The binder covered an exposed strand of a bacterial UspA domain-containing protein, together with the helices and loops on either side. Much of this surface was hydrophobic, with charged and polar residues around its rim.

Target sequence: MKKVLIAVDDTKGTRKAFDMCTKACLCIEPESISLVYVEKLEGRSLMDDQLLSVSEMKTLKEALEGTEYQEALDKKAQAIVEYYKKLLEDSGLTSVKTIIRRGHPAEEILAAAKEEGSDLIIVGSRGSRMSHLFMGSVSREVANTADIPVMIVK

Starting minibinder, 63 residues: GPKYLYSEKNDVLFVKPPGPSEGSREAVRRLARMLQREDPDAVVVIGETADEALAKARRILHQ

Predicted starting complex, target first:
Amino acid sequence: MKKVLIAVDDTKGTRKAFDMCTKACLCIEPESISLVYVEKLEGRSLMDDQLLSVSEMKTLKEALEGTEYQEALDKKAQAIVEYYKKLLEDSGLTSVKTIIRRGHPAEEILAAAKEEGSDLIIVGSRGSRMSHLFMGSVSREVANTADIPVMIVK
Amino acid sequence: GPKYLYSEKNDVLFVKPPGPSEGSREAVRRLARMLQREDPDAVVVIGETADEALAKARRILHQ
């Protein structure tokens, strides 16, 4: 395993799980680490609640470019990836790259992994109060769709 | 309520994609062993699918 991709978000669950991501990277000693944050664009139209197609998502992304709303989302995304990058660097890891995507999280994580040539994807799992183990739809879709190993952490 | 919901324990689930090379499978097994040594209380499992890995983890945790 030479190229590790880690998907992060803005939840406390990801922050708690990140210590295991750091341990994994210290064990692997990869050539590169890619930290990916996906800005969720809600797939809700004004008329009904459905997922946006690839072309609709591209149109929405273009419409939001340069707006104060998009600037706020980008500032948040940048703060999140820099926070986790610092955690890795403070542990002695180097060659940490940050990547910000916009769209459907599972699709963007998988695309980033292919573009980066990743050998391992690390994703968080969202816990449920009704179960000790719960696997959210993003982590399940990534794990079952990827052509490379996926590490799911809680 | 039970404090293990806030515990420092981490569950680690590995999913191997269908048809990975033997080198890739061995790398996953090696990483799982190293993580288990670093955190003896962690639940570290390997599955061919997300559901298989989850089922293994639930059996270890008695869920």
């Amino acid at each position: 395993m030479k190229k590790v991709l880690i998907a992060v978000d803005d939840t406390k669950g990801t922050r708690k799980a990140f210590d295991m991501c750091t341990k994994a990277c210290l064990c692997i000693e990869p050539e590169s680490i890619s930290l990916v944050y996906v800005e969720k664009l809600e797939g809700r139209s004004l008329m009904d609640d459905q997922l946006l197609s690839v072309s609709e998502m591209k149109t929405l992304k273009e419409a939001l470019e340069g707006t104060e709303y998009q600037e706020a989302l980008d500032k948040k995304a940048q703060a999140i990836v820099e926070y986790y990058k610092k955690l890795l660097e403070d542990s002695g890891l180097t060659s940490v790259k940050t990547i910000i995507r916009r769209g459907h999280p599972a699709e963007e994580i998988l695309a980033a992994a292919k573009e980066e040539g990743s050998d391992l994807i690390i994703v968080g799992s969202r816990g449920s109060r009704m179960s000790h183990l719960f696997m959210g739809s993003v982590s399940r879709e990534v794990a079952n769709t990827a052509d490379i190993p996926v590490m799911i952490v809680k | 309520g039970p404090k293990y919901l806030y515990s420092e324990k981490n569950d680690v689930l590995f999913v191997k994609p269908p048809g990975p090379s033997e080198g890739s499978r061995e790398a996953v097994r090696r990483l799982a062993r190293m993580l288990q040594r670093e955190d003896p209380d962690a639940v570290v499992v390997i599955g061919e699918t997300a559901d298989e890995a989850l089922a293994k983890a639930r059996r270890i945790l008695h869920q």

The binder's first strand paired with the target's through backbone hydrogen bonds, from binder D11, L13 and V15 to target K154, I152 and V150. On one side, the binder's first helix lay against target M20, A24, C27 and I28. On the other, its second helix met target L133, M135, R140 and N144. All structures and effects on binding described here were computed, not measured.

## Round 1: A42V/Q63S

A42V/Q63S was predicted to be unfavorable for binding. In a binder loop, valine pressed against target M20, which alanine had only grazed, while position 63 stayed free. Binder Y4, L31 and L35 lost contact with target H132, A24 and M20, respectively, perhaps outweighing that gain.

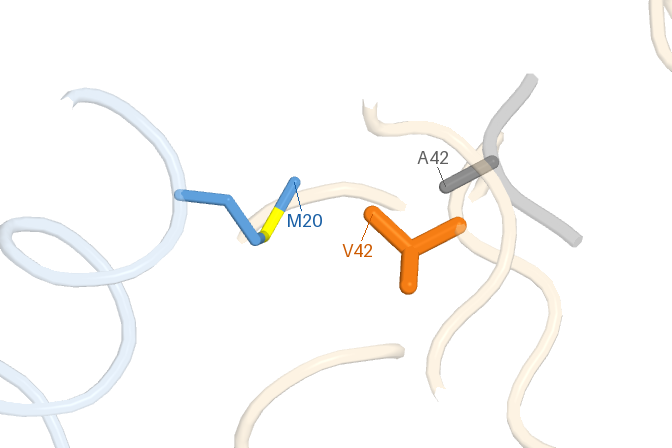
A42V beside target M20, with the old side chain gray, the new one orange and the target blue. Only one of the repeated predictions is pictured each time, with dashes for its possible hydrogen bonds; only those that persist from model to model count as bonds in the text.

## Round 2: L13V/Q63E

The L13V/Q63E mutations were about neutral for predicted affinity. In the binder's strand, valine kept leucine's packing and backbone hydrogen bond with target I152, suggesting that a smaller hydrophobic residue sufficed. Binder position 63 again had no lasting partner.

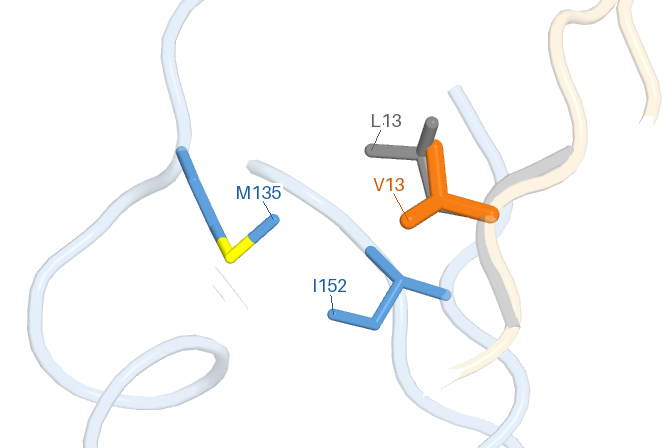
L13V with target M135 and I152.

## Round 3: N10M

The modeled complex suggested that N10M left binding essentially unchanged. The binder's loop asparagine had touched target M20, and the longer methionine also reached target K16 and A17. Covering more surface brought no evident benefit.

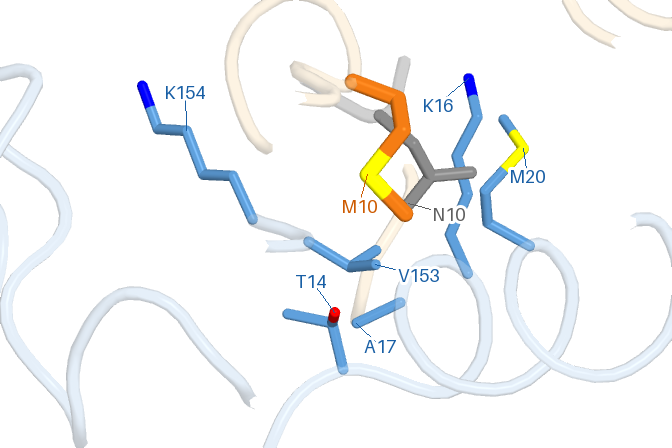
N10M with target K16, A17 and M20.

## Round 4: A50L

Predicted binding moved neither up nor down after A50L. In the binder's second helix, leucine kept alanine's contacts with target M135 and R140 and added A143, but the backbone hydrogen bond to target N144 disappeared. Binder Y4 and L54 also left target H132 and L133, so gains and losses may have canceled.

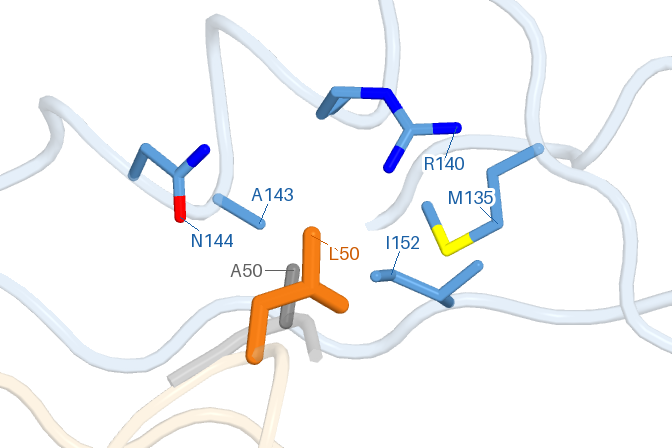
A50L among target M135, R140, A143 and N144.

## Round 5: P17V

The P17V variant was predicted to bind about as well as the starting design. In the loop after the binder's first strand, valine retained proline's contacts with target D147 and I148 but not P149. Binder Y4 and L61 separated from target H132 and L133 at no apparent cost.

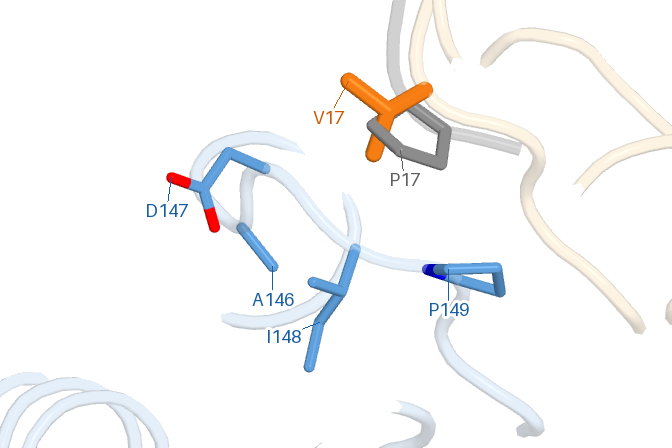
P17V beside target D147, I148 and P149.

## Round 6: V28M

V28M was neutral for computed binding. Valine in the binder's first helix had touched target M1 and P149, whereas methionine met only P149, and binder Y4 lost target H132. The site seemed to tolerate a longer hydrophobic side chain.

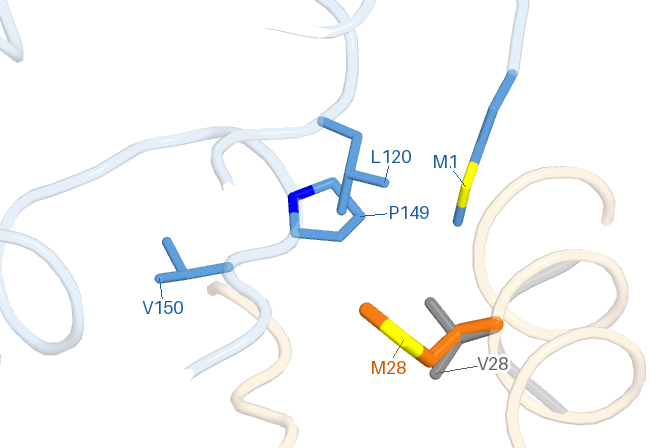
V28M near target M1 and P149.

## Round 7: V28R/D39W

The V28R/D39W mutations greatly reduced predicted affinity. The variant could not be placed reliably on the target, so its contacts were unknown. Arginine put a charge where binder V28 had met target M1 and P149, and tryptophan added bulk where binder loop residue D39 had skimmed target M20 and K23. Either could have disrupted the fit.

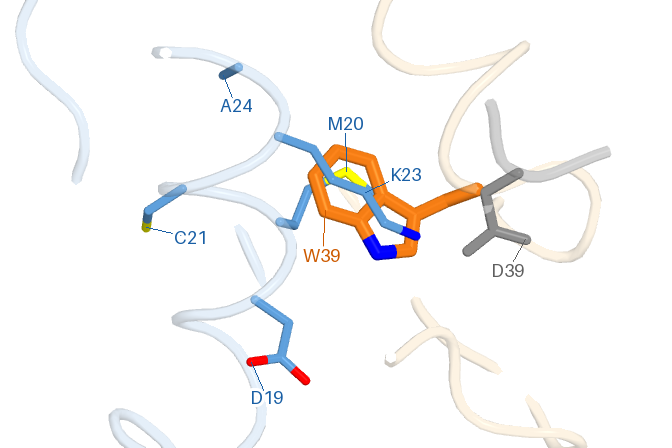
D39W near target M20 and K23, with the variant laid onto the earlier design's pose.

## Round 8: S7V

The modeled complex suggested that S7V loosened binding. Neither residue at this binder loop position held a consistent contact. Binder Y4 lost target H132, but neutral variants had lost it too, so the contacts did not explain the result. The starting design remained the best so far.

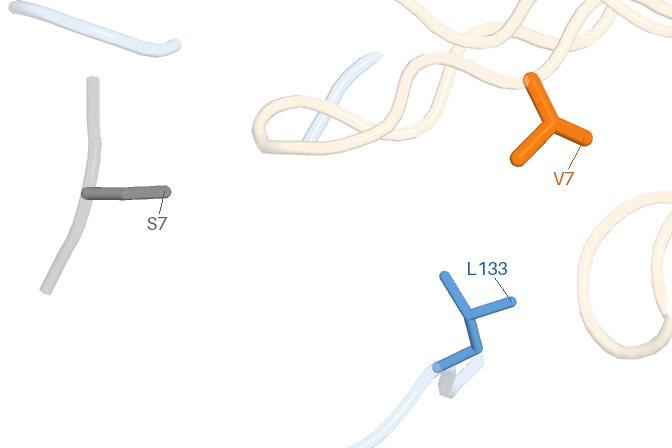
S7V and target L133, with the old binder laid onto the new pose.

## Round 9: D11I

Predicted binding moved sharply upward after D11I. Isoleucine preserved the binder strand's backbone hydrogen bond and packing with target K154, and it also reached target L133. A branched hydrophobic residue generally suits a strand better than aspartate does, and here it probably also helped bury the target's leucine. This variant became the best design so far.

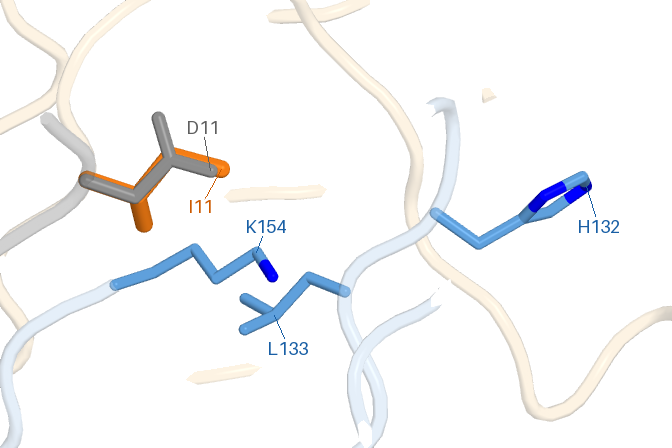
D11I with target H132, L133 and K154.

## Round 10: N10T/V28E

The N10T/V28E variant was predicted to be a worse binder than the D11I design. Binder T10 still touched target M20, and E28 still met target M1 and P149. Binder D39 gained target M20, while binder A27 and A50 lost target M1 and R140. A charge in nonpolar surroundings at position 28 was a plausible cause, though neither mutation was tested alone.

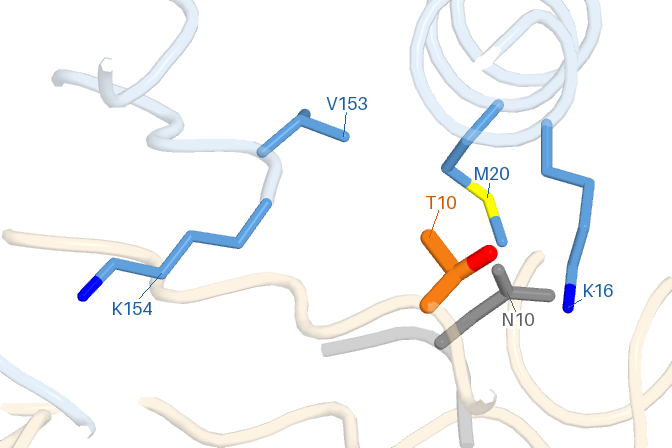
N10T near target K16 and M20.

## Round 11: F14Y/M34R

F14Y/M34R was unfavorable for predicted binding. The strand tyrosine kept phenylalanine's contact with target M151, and the helix arginine stayed against target C27, adding a hydrogen bond to its backbone. Despite new contacts from binder L54 and Q63, binder L31 and L35 lost target A24 and M151. Added polarity may have unsettled this hydrophobic patch.

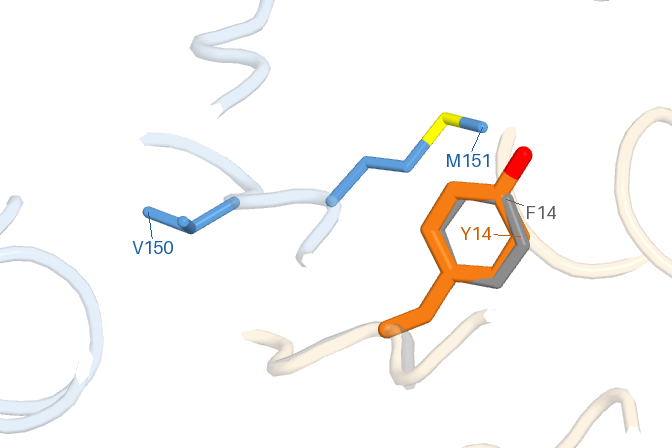
F14Y beside target V150 and M151.

## Round 12: P20V/D51E

The P20V/D51E mutations enhanced predicted affinity. Binder V20 reached target I148 from a loop position where proline had no regular partner. In the second helix, the longer glutamate kept the salt bridge to target R140, packed against it and hydrogen-bonded to target N144. Either mutation could have helped, and both were carried forward.

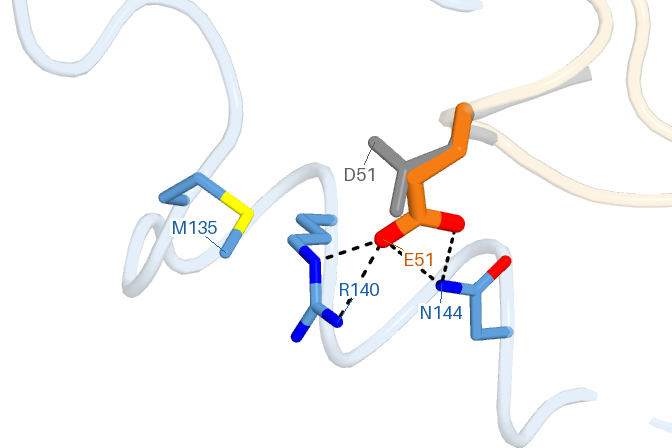
D51E with target M135, R140 and N144.

## Round 13: E8D/E51D

The modeled complex suggested that E8D/E51D did not appreciably change binding. Binder loop position 8 lost its backbone hydrogen bond to target K16, and position 51 retained only the salt bridge to target R140. The longer glutamate thus seemed dispensable, although new contacts, including binder Y4 and Y6 with target H132, may have compensated.

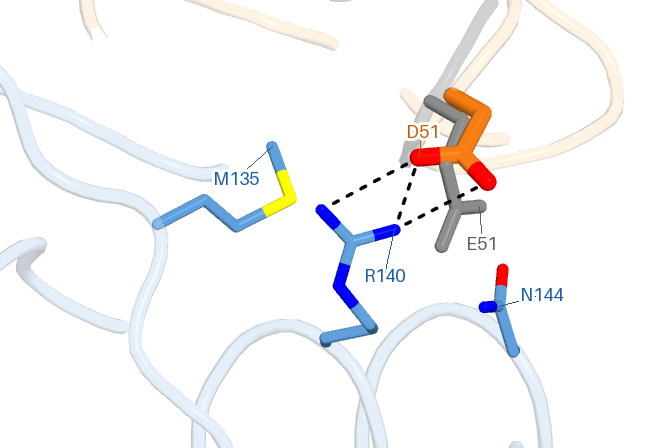
E51D beside target R140 and N144.

## Round 14: N10L/L54Y

Computed binding stayed about level after N10L/L54Y. Binder L10 added target A17 to asparagine's contacts with K16 and M20. In the second helix, tyrosine kept target L133, exchanged F134 for M135, and hydrogen-bonded to the target backbone at H132 and L133. Such bonds replace ones to water, which may explain the lack of gain.

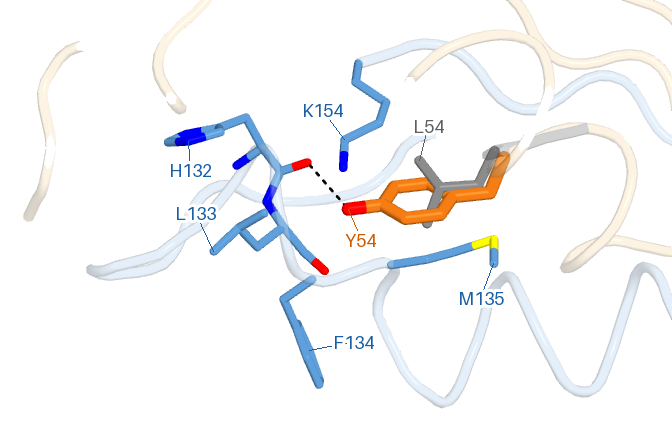
L54Y against target H132, L133, F134 and M135.

## Round 15: N10L

The N10L variant was expected to bind about as well as the best design so far. Leucine again added target A17 to K16 and M20. This echoed the methionine result and implied that L54Y had also been roughly neutral.

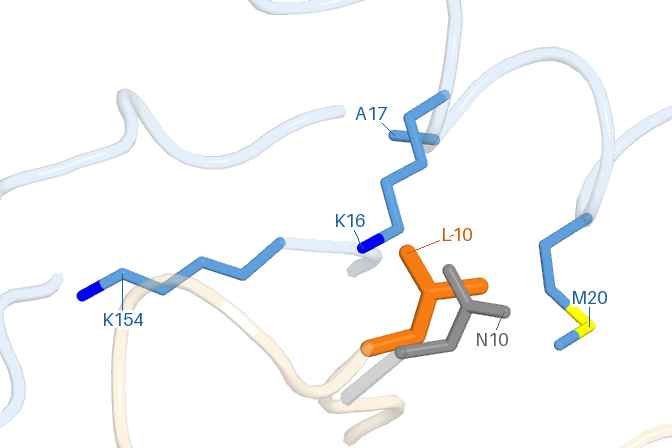
N10L with target K16, A17 and M20.

## Round 16: V12T/A27I

V12T/A27I was about neutral for predicted binding. The strand threonine kept target M151 but lost M20, while the helix isoleucine met target I28 and L120 in place of M1. The binder shifted, bringing its K3 against target F134 and M135 but also near the like charge of target R140. That movement made individual effects hard to separate.

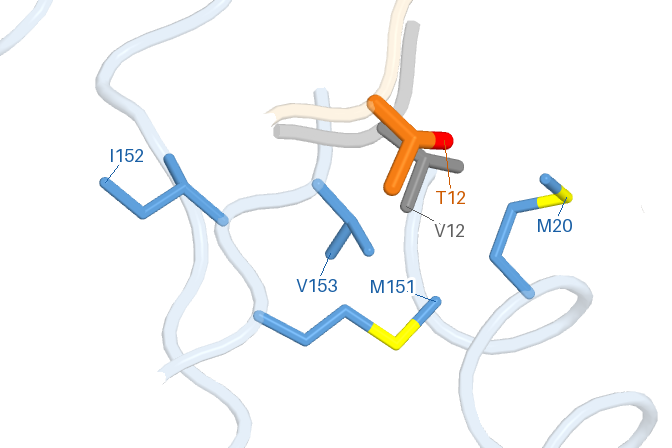
V12T near target M20 and M151.

## Round 17: V12A/K16V

The V12A/K16V mutations increased predicted affinity. Both lay in the binder's strand. Alanine only brushed target M20 and M151, where valine had packed, and V16 grazed target P149, where lysine had made no lasting contact. Binder L35 also lost target A24 and M151, so the contacts did not account for the gain. Valine's preference for strands may have helped at position 16. Both mutations were carried forward.

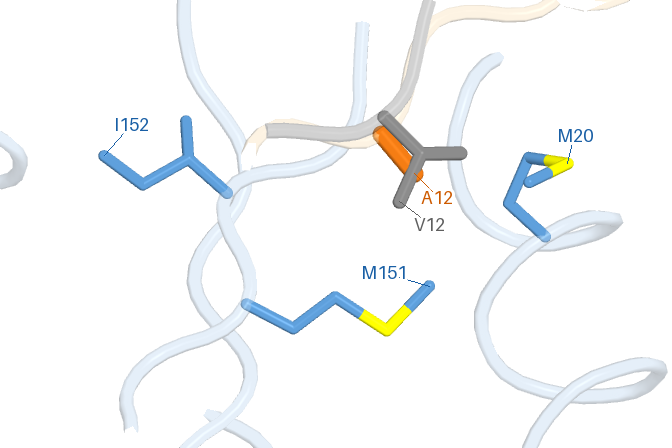
V12A with target M20, M151 and I152.

## Round 18: E8L

The modeled complex suggested that E8L left binding much the same. Leucine gave up the binder loop's salt bridge to target R129 and found no partner, while binder Y6 gained target H132 and L133. The salt bridge may have contributed little, or the new packing may have replaced it.

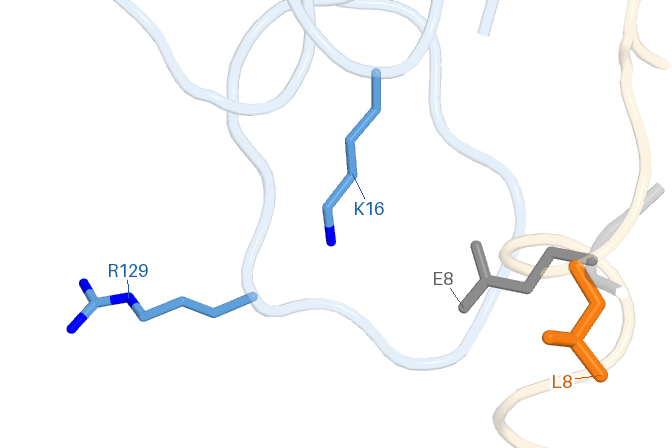
E8L with target K16 and R129.

## Round 19: V16A/P17V

Predicted binding neither rose nor fell after V16A/P17V. Binder position 16 lost its light touch on target P149, and position 17 moved from target D147 and I148 to N144. Binder V20 picked up target I148 and P149, possibly compensating. Valine at position 16 did not appear essential in this setting.

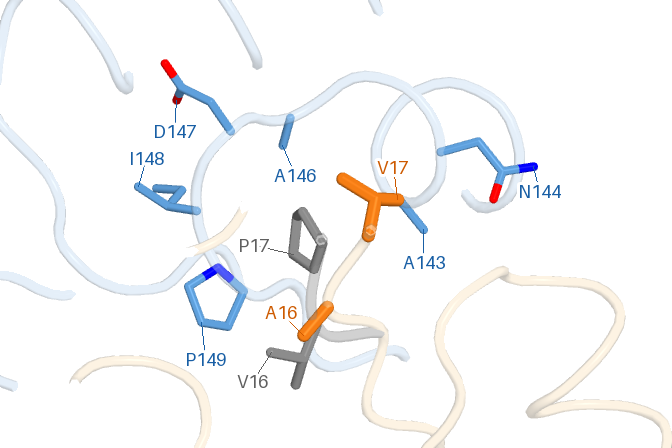
V16A/P17V near target N144, D147, I148 and P149.

## What the predictions favored

The best design overall came from round 17 and carried D11I/V12A/K16V/P20V/D51E. It was predicted to bind far better than the start, with a confidently modeled interface.

Final sequence: GPKYLYSEKNIALFVVPPGVSEGSREAVRRLARMLQREDPDAVVVIGETAEEALAKARRILHQ

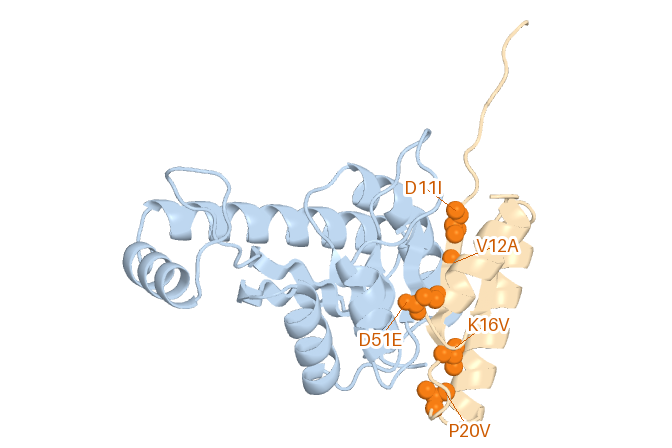
The whole final complex, with the target pale blue, the binder pale orange and side chains that differ from the start as orange spheres.

The predictions favored a binder strand paired through positions 11, 13 and 15 with target K154, I152 and V150, and bearing hydrophobic side chains. Isoleucine at 11, reaching target L133, was the only gain traced to a single mutation. Binder position 13 accepted leucine or valine, F14 covered target M151, and alanine sufficed at 12.

On one flank, the favored design kept binder A27, V28, L31, M34 and L35 nonpolar against the patch around target M1, M20, C27 and P149. On the other, an acidic residue at binder 51 paired with target R140, while binder A50, L54 and L61 covered target M135 and L133. Binder R58 and Q63 hydrogen-bonded to the backbone of target L133.

Larger side chains at binder positions 10, 50 and 54 offered no predicted advantage. The predictions argued against S7V and, more tentatively because the mutations came in pairs, against A42V/Q63S, charge at binder 28, bulk at 39 and added polarity at 14 and 34.